# Side-chain changes at the interface between a nanobody and RecF

The target is the DNA replication and repair protein RecF of Pseudoalteromonas atlantica: MKLDSVQIRNLRNLQHVTFKPSHGVNFILGINGSGKSSILEAIHYLGFGRSFRTSKHKNVIQNEQESFTVFCECLEDSTTQRLGLSRSINDTVSVSINGIKGNKVSDLVSLLPVQIFTPQSSDILLGAPKLRRKYIDWCLFHVEHSFLTCSNAYSRLLKHNNALCRKQQVGYANPQRVYWTDLLAQYGSELTEFRNAMMTRLIPLITSNLAQFLPEFCVEISYYRGWEKGLELNEALTKSADRDYKNGYISVGPHKADVRFKISGKPAQEVLSRGQLRMLVAALQLATTQCLMSYTQKTCIFLLDDVGAELDAAKREVFIDRLLESNTQLFVTAIEEHQLEFIDKYQNKKMFHVEHGQVREES

The starting binder is a nanobody (VHH): EVQLVESGGGLVQPGRSLTLSCAASGFTFNEYDYTWYRQAPGKQRELVAFISGDSTLLGDSVKGRFTISRDNAKNSIYLQMNSLRPEDTALYYCAAETVDWRTGEVITDYWGQGTQVTVSS

A model of the two together, with the target as the first chain:
């Protein structure tokens, strides 16, 4: 689904902005503080239901305003969709899909696949396993229609089982604990099957992308499911039970999973330079974009924030070319025009200038 | 105002049936998943059943006897309790819960005040 128009109201310094992006690549120029990243933040909010810049929604609302709104018109297979999200200072969220209100945020987000590449994107590799789980789960959310129901059920069962562990830690045994743990194992096993299947799809794509972005390295990619090899999840939960009661939480399962990247037996983040880590992240995000197109025929909206700081000139051109080959709609921010010297080769493009929260299309 | 209001409790003989209902108002019904809990005097709170979309789960002690359902048009959740036993005697209450699909965090946002079910001859 590609954006035909975007309207932004009361988001940071963007009081009222309307623009009509290209279905190809959109270059957004402006100095720091002009509002260029806030345009990406608005689009990201439609695709994730949250900001990539802050966890606090009131920091996104324009000063002295009660709410912000992002609205778009999208085209998919000759059908126009009208999507809107508003978030108030009291954290009330309103989602509109084709004029109908009362939708879940997840209903909106499922319609508009968005990915972002920022200076902080290397945190996928450098950060906690949760970030690598989010990487897989983003792809599953958009590709597997039953994934969300399974993932939510597992989260609820995990919360319930953790509460049972804490009760037993202080002497309150629940006679139904084994029943609830067996249900946790059932949903945890199903969640793990989804993730294994997704990794099987992603690894060849990542490997192919790495042959282009980091040809000097052989990156070994593996998935740790979150418990001991050779055991079923229910067996692993039974084996950890005494430890879990003592500690007050479930210590094994897909909530402990990770994706591991190794070069010659060492963690890739210990071998690769900062620039090389960004290329590995680019290969990862290109792979999820390719997977989405392959299984759903949906286009991804891809946001490149501060492209001049992320990638050297040759690599950023290759990355943009590969994204456009996957029928991706691109939004690329830069501070200076010379960082975009390669753009003349793109025919389906638009250039926007951002100054003091105002957006002007270059003719 | 946000409310979850349970009804349908009462005194009933063993082996009989009851239907509990939980009516939601003041918030978007479809944004939430719903759980029935019960608590007998001197006992820990017990999860009886939950429903998320079309997916349901039941506690071991009520499996095969109880059914949970929802009616989105009436903003209501139901607990059908069949073959009632004295040990089903408890205060039954519903909760509205969300899962942040991005983080997996589960939040219980609203609780009902409860309806008493007493099973005795």
């Amino acid at each position: 689904m590609k954006l035909d128009s975007v309207q932004i109201r009361n988001l940071r310094n963007l009081q009222h902005v309307t623009f009509k992006p290209s279905h190809g690549v959109n270059f957004i120029l402006g100095i720091n503080g002009s509002g260029k990243s806030s345009i990406l933040e608005a689009i990201h909010y439609l695709g994730f239901g949250r900001s990539f810049r802050t966890s606090k929604h009131k920091n996104v609302i324009q000063n002295e305003q009660e709410s912000f709104t992002v609205f778009c018109e999208c085209l998919e297979d000759s059908t126009t969709q009208r999507l809107g999200l508003s978030r108030s200072i009291n954290d009330t969220v309103s989602v509109s899909i084709n004029g109908i209100k009362g939708n879940k945020v997840s209903d909106l987000v499922s319609l508009l696949p968005v990915q972002i590449f920022t200076p902080q994107s290397s945190d996928i590799l450098l950060g906690a396993p949760k970030l690598r789980r989010k990487y897989i789960d983003w792809c599953l959310f958009h590709v597997e229609h039953s994934f969300l129901t399974c993932s939510n059920a597992y989260s609820r069962l995990l919360k319930h089982n953790n509460a049972l562990c804490r009760k037993q830690q202080v002497g309150y045994a629940n006679p139904q604990r084994v029943y609830w743990t067996d249900l946790l194992a059932q949903y945890g096993s199903e969640l793990t099957e989804f993730r294994n299947a997704m990794m099987t799809r992603l690894i060849p794509l990542i490997t192919s992308n790495l042959a282009q972005f980091l040809p000097e390295f052989c990156v070994e990619i593996s998935y740790y499911r979150g418990w001991e090899k050779g055991l079923e999840l229910n067996e692993a939960l039974t084996k950890s039970a005494d430890r879990d009661y003592k500690n007050g939480y479930i210590s094994v399962g897909p909530h402990k999973a990770d994706v591991r990247f190794k070069i010659s037996g060492k963690p890739a983040q210990e071998v690769l330079s900062r620039g090389q880590l960004r290329m590995l992240v680019a290969a990862l995000q290109l792979a999820t974009t390719q997977c989405l197109m392959s299984y759903t025929q949906k286009t991804c909206i891809f946001l490149l924030d501060d492209v001049g700081a992320e990638l050297d000139a040759a690599k950023r051109e290759v990355f943009i070319d590969r994204l456009l080959e996957s029928n991706t709609q691109l939004f690329v921010t830069a501070i200076e025009e010379h960082q975009l010297e390669f753009i003349d080769k793109y025919q389906n493009k638009k250039m926007f200038h951002v100054e003091h929260g105002q957006v002007r299309e270059e003719s | 105002e946000v409310q979850l209001v349970e009804s349908g409790g009462g005194l009933v003989q063993p082996g009989r049936s009851l239907t509990l209902s939980c009516a939601a108002s003041g918030f978007t019904f479809n944004e939430y998943d719903y759980t029935w809990y019960r608590q007998a005097p001197g006992k820990q709170r017990e999860l009886v059943a939950f429903i998320s979309g079309d997916s349901t789960l039941l506690g071991d002690s009520v499996k095969g006897r109880f059914t949970i359902s929802r009616d989105n048009a009436k903003n209501s959740i139901y607990l059908q309790m069949n073959s009632l036993r004295p040990e089903d005697t408890a205060l039954y209450y519903c909760a509205a819960e969300t899962v942040d699909w991005r983080t997996g965090e589960v939040i219980t946002d609203y609780w009902g005040q409860g309806t008493q079910v007493t099973v005795s001859s």

The site on RecF is largely helical. It includes a stretch from L148 to H160, which carries the basic residues R156 and K159, and aromatic patches around F48 and W180. The nanobody meets it with its three binding loops (CDR1 to CDR3) and part of its framework. Both chains are numbered sequentially, without an antibody numbering scheme.

Each candidate is compared with its parent, the best design up to that point. All structures and outcomes are computed predictions, untested by experiment.

## 1. D33W

In CDR1, D33 lies against RecF R156 and forms a salt bridge with it. With tryptophan here, predicted affinity decreases sharply. The nanobody can no longer be placed reliably, probably because a bulky, neutral ring cannot replace the charge pair.

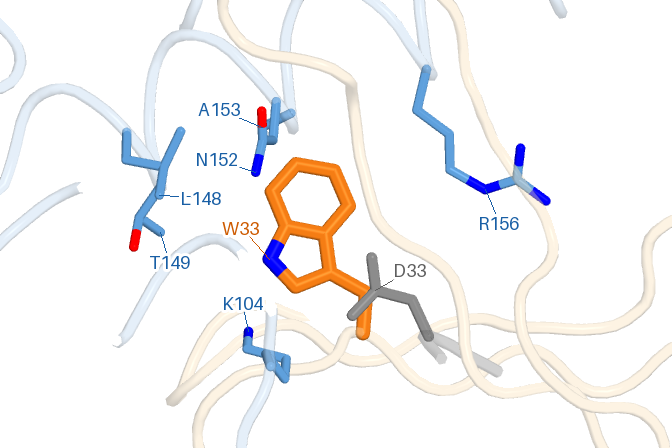
D33W among RecF K104, L148, T149, N152, A153 and R156, with the old side chain gray, the new one orange and target residues blue. Only one of the repeated predictions is pictured each time, with dashes for its possible hydrogen bonds; only those that persist from model to model count as bonds in the text.

## 2. R102Q

R102, in CDR3, hydrogen-bonds to the backbone of RecF F48 and rests against R50. The glutamine candidate is predicted to bind much more tightly and becomes the parent. Q102 contacts target F48 and K134, while the binder's W101 takes over the backbone bond and D33 gains a salt bridge to target K104. Removing a positive charge beside R50 plausibly relieves repulsion.

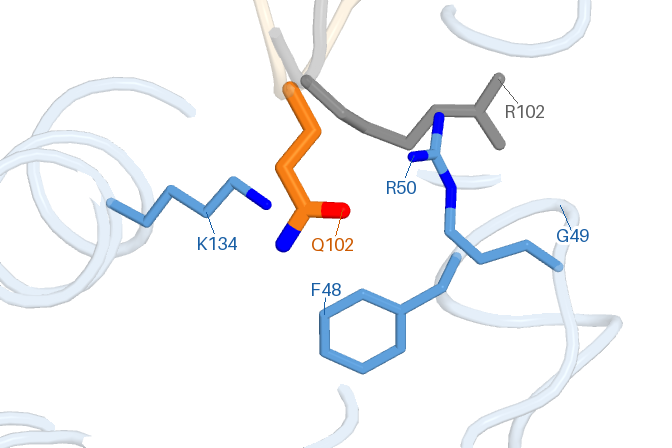
R102Q beside RecF F48, G49, R50 and K134.

## 3. D33Y

Tyrosine replaces D33, which now pairs with both K104 and R156 of RecF. Predicted affinity falls steeply, and no dependable binding geometry emerges. Two aromatic residues fare alike here, suggesting that this basic neighborhood favors a small, acidic partner.

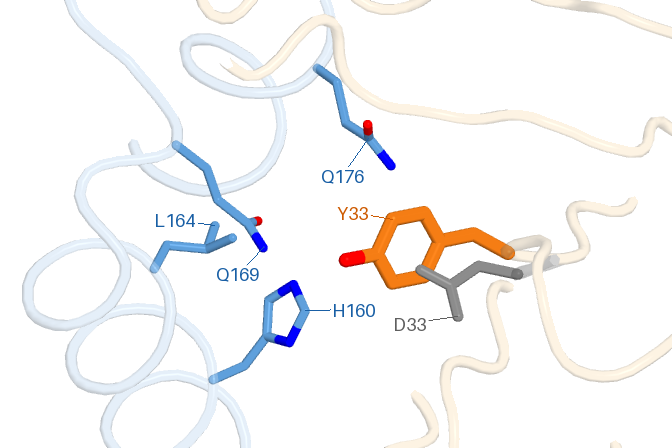
D33Y near RecF H160, L164, Q169 and Q176, with the old binder superimposed on the new pose.

## 4. I107A

This change shortens I107, a CDR3 residue with no stable contact to RecF. Predicted affinity is essentially unchanged, so the parent stays. A107 only grazes target K159, and the larger side chain appears dispensable.

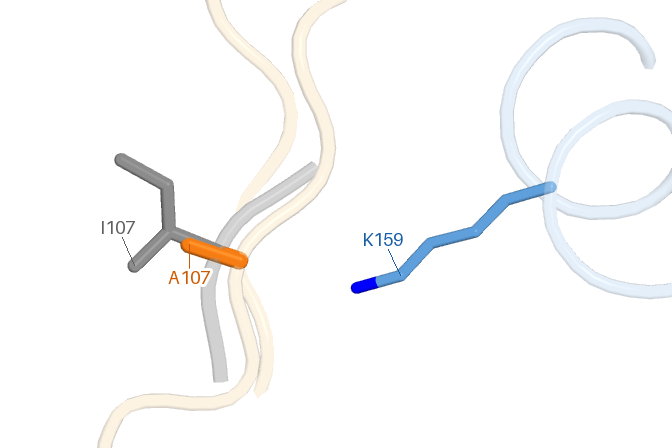
I107A beside RecF K159.

## 5. I107G

Glycine removes the side chain of the same unengaged isoleucine altogether. The candidate is predicted to bind about as tightly as the parent and is not kept. G107 scarcely reaches target K159. Elsewhere, new hydrogen bonds to RecF K167 and Q176 may offset losses that include the salt bridge from binder E97 to target R156.

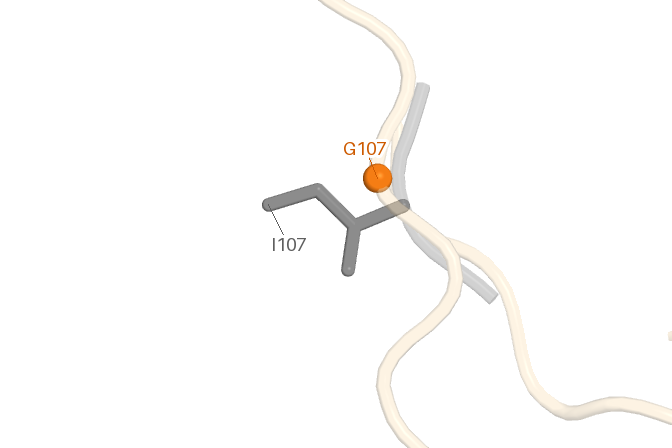
I107G, with no RecF residue near enough to be drawn.

## 6. V106D

V106 in CDR3 nestles against RecF S155, R156 and K159, with a backbone hydrogen bond to the last. Aspartate causes a large decrease in predicted affinity and leaves the arrangement of the complex uncertain. Although the neighbors are basic, valine probably covers the hydrocarbon portions of their side chains, where a carboxylate would be costly to bury.

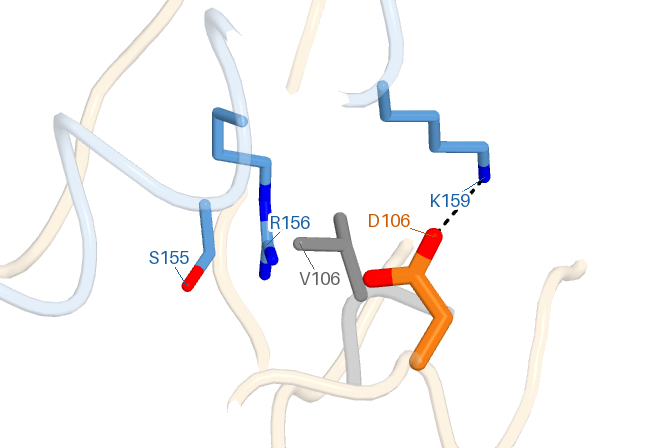
V106D against RecF S155, R156 and K159.

## 7. I107S

A small, polar serine replaces I107, which has no lasting partner on the target. Predicted affinity increases, and the change joins R102Q in the parent. S107 merely brushes RecF K159, while binder S61 regains a hydrogen bond to target Q176. Both features also appear with alanine and glycine, so the contacts do not explain the gain.

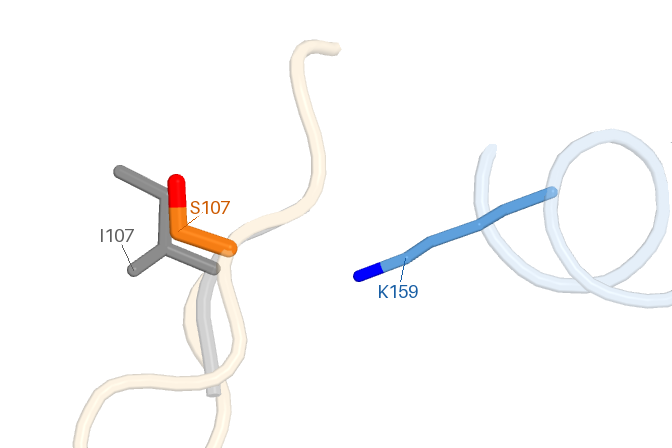
I107S beside RecF K159.

## 8. V99F and V106D

Two CDR3 valines change together: V99, which touches RecF N152, and V106, which lies on S155, R156 and K159. The candidate is predicted to bind far more weakly. F99 spreads across target L148, S151, N152 and S155, while D106 forms a salt bridge with R156 but loses K159. Given candidate 6, aspartate is the likelier cause despite its new charge pair, although phenylalanine is not tested alone.

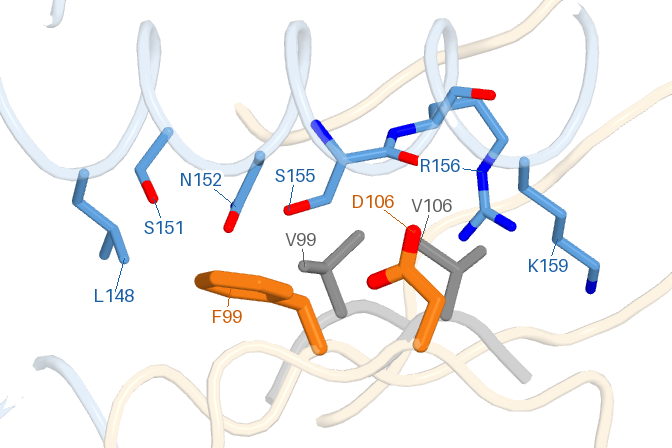
V99F and V106D along RecF L148, S151, N152, S155, R156 and K159.

## 9. V99W

Here V99, resting on RecF N152, becomes tryptophan. Predicted affinity holds roughly level, and the parent is retained. W99 reaches target L148, S151, N152 and S155 and hydrogen-bonds to S155, but binder W101 loses its bond to the target's F48 backbone. Local gains may be cancelled by this and other losses across the interface.

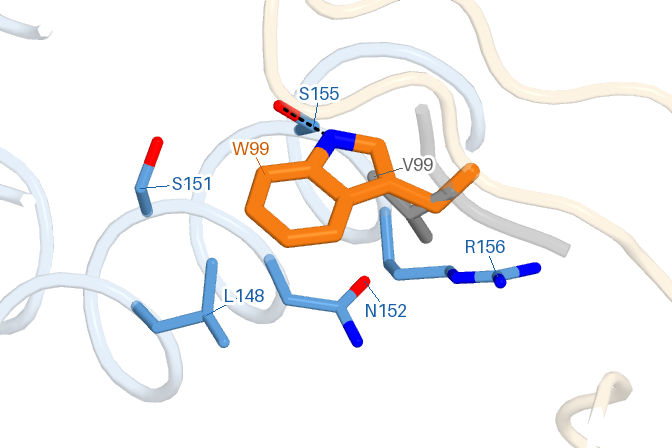
V99W among RecF L148, S151, N152, S155 and R156.

## 10. F50A and G59W

In CDR2, F50 leans on RecF R156, whereas G59 only skims Q176, Y179 and W180. With alanine and tryptophan in their respective places, the nanobody is predicted to bind more weakly. W59 settles against target L157, Y179 and W180, but A50 makes no stable contact, and binder L47 and L57 lose W180 and L157, respectively. Uncovering R156, displacing the leucines, or both could be responsible.

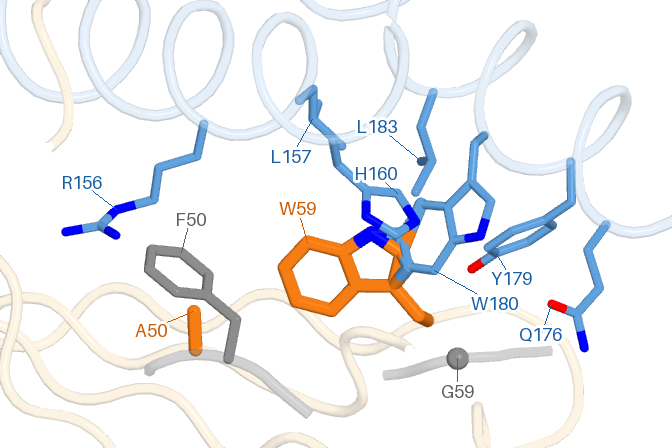
F50A and G59W near RecF R156, L157, H160, Q176, Y179 and W180.

## 11. S52Y and V99I

S52 in CDR2 has no consistent target contact, while V99 touches RecF N152. Changing them to tyrosine and isoleucine increases predicted affinity, and both are carried forward. Y52 covers target T149, N152 and A153, I99 stays on N152, and framework Y37 gains a hydrogen bond to target R156. Broader coverage of the helix is a plausible reason, though neither change can be credited separately.

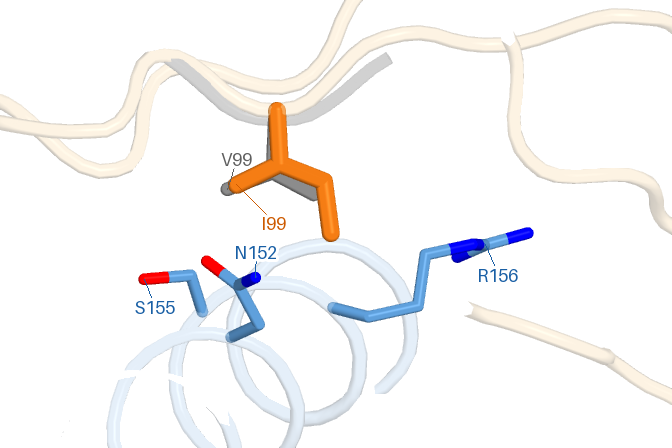
V99I beside RecF N152, S155 and R156.

## 12. F50R

Arginine takes the place of F50, whose ring lies against RecF R156. A large drop in predicted affinity follows, with no trustworthy placement of the nanobody. The change probably trades a favorable aromatic contact for repulsion between two positive charges.

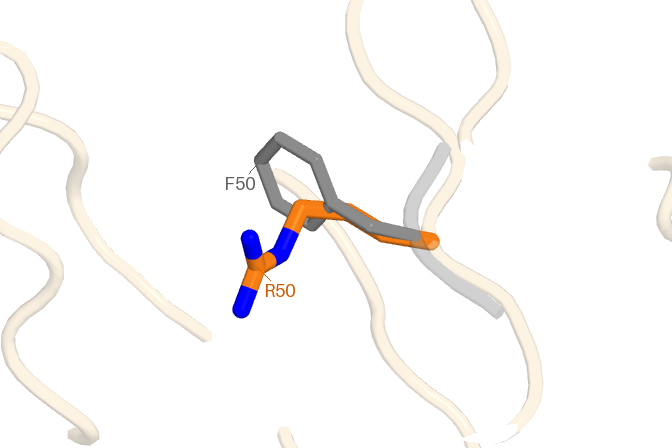
F50R, with the old binder superimposed on the new pose and no RecF residue near enough to be drawn.

## 13. D100F and Q102M

In the parent's CDR3, D100 forms a salt bridge with RecF R50, and Q102 hydrogen-bonds to that arginine while touching F48 and K134. With phenylalanine and methionine here, binding is predicted to be much weaker. F100 lies against R50, and M102 contacts target F48, K134 and W138. R50 thus loses two polar partners, which the added nonpolar contact probably cannot offset. The share of each change is unknown.

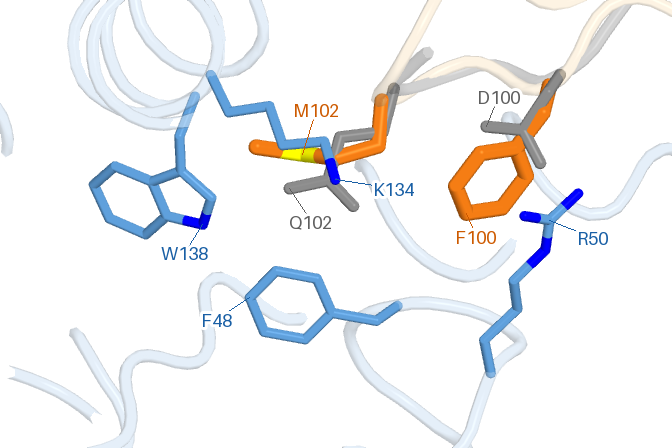
D100F and Q102M among RecF F48, R50, K134 and W138.

## 14. T103W

T103, a CDR3 residue in marginal contact with RecF K134, becomes tryptophan. Predicted affinity decreases, and the parent stands. W103 reaches target K130, L131 and K134, but binder D33 loses its salt bridge to K104, and W101 its bond to the F48 backbone. Accommodating the ring may shift the nanobody away from more useful interactions.

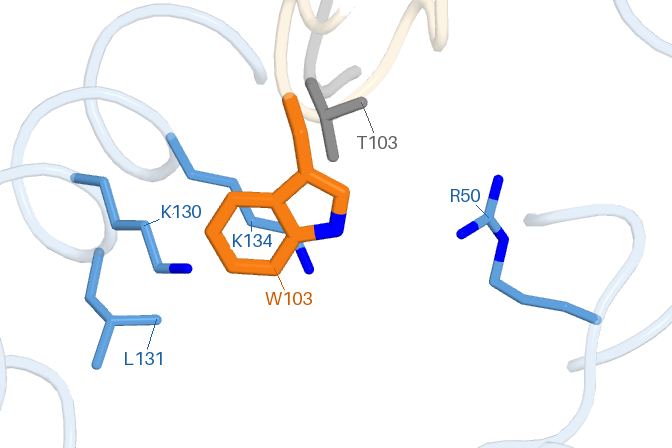
T103W near RecF R50, K130, L131 and K134.

## The final design and the preferences of the site

Candidate 11 is the best overall. It carries S52Y, V99I, R102Q and I107S and is predicted to bind much more tightly than the starting nanobody.

Its sequence is: EVQLVESGGGLVQPGRSLTLSCAASGFTFNEYDYTWYRQAPGKQRELVAFIYGDSTLLGDSVKGRFTISRDNAKNSIYLQMNSLRPEDTALYYCAAETIDWQTGEVSTDYWGQGTQVTVSS

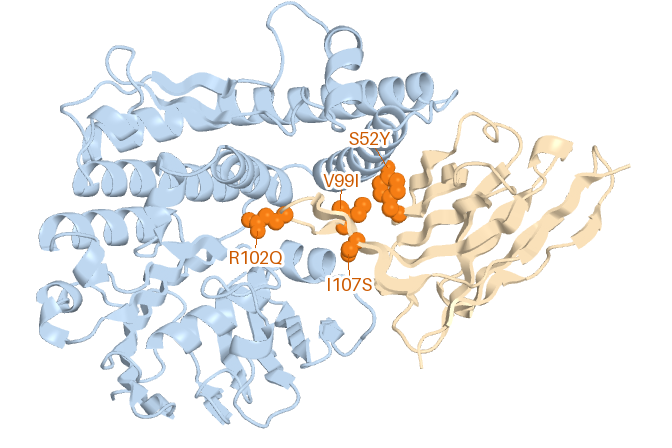
The final complex, with RecF pale blue, the nanobody pale orange and side chains that differ from the start shown as orange spheres.

The predictions favor a binder that meets RecF's basic residues in two ways. Acidic or polar side chains suit their charged ends: D33 pairs with target K104, E97 and Y37 with R156, and D100 and Q102 with R50. Nonpolar side chains suit their flanks, with F50 on R156 and V106 along R156 and K159. Around these, binder W101 occupies the hydrophobic patch of target F48, V109 and F141, and framework residues engage Q176, Y179 and W180. Tyrosine at 52 together with isoleucine at 99 is favored near target N152, as is serine at 107, for reasons that remain unclear.

The predictions argue against aromatic residues at binder position 33, arginine at 50 or 102, aspartate at 106, and making 100 and 102 nonpolar together. Extra bulk deserves caution: the candidates with tryptophan at 59, 99 or 103 all gain local contacts and lose others, and none is predicted to bind more tightly than its parent.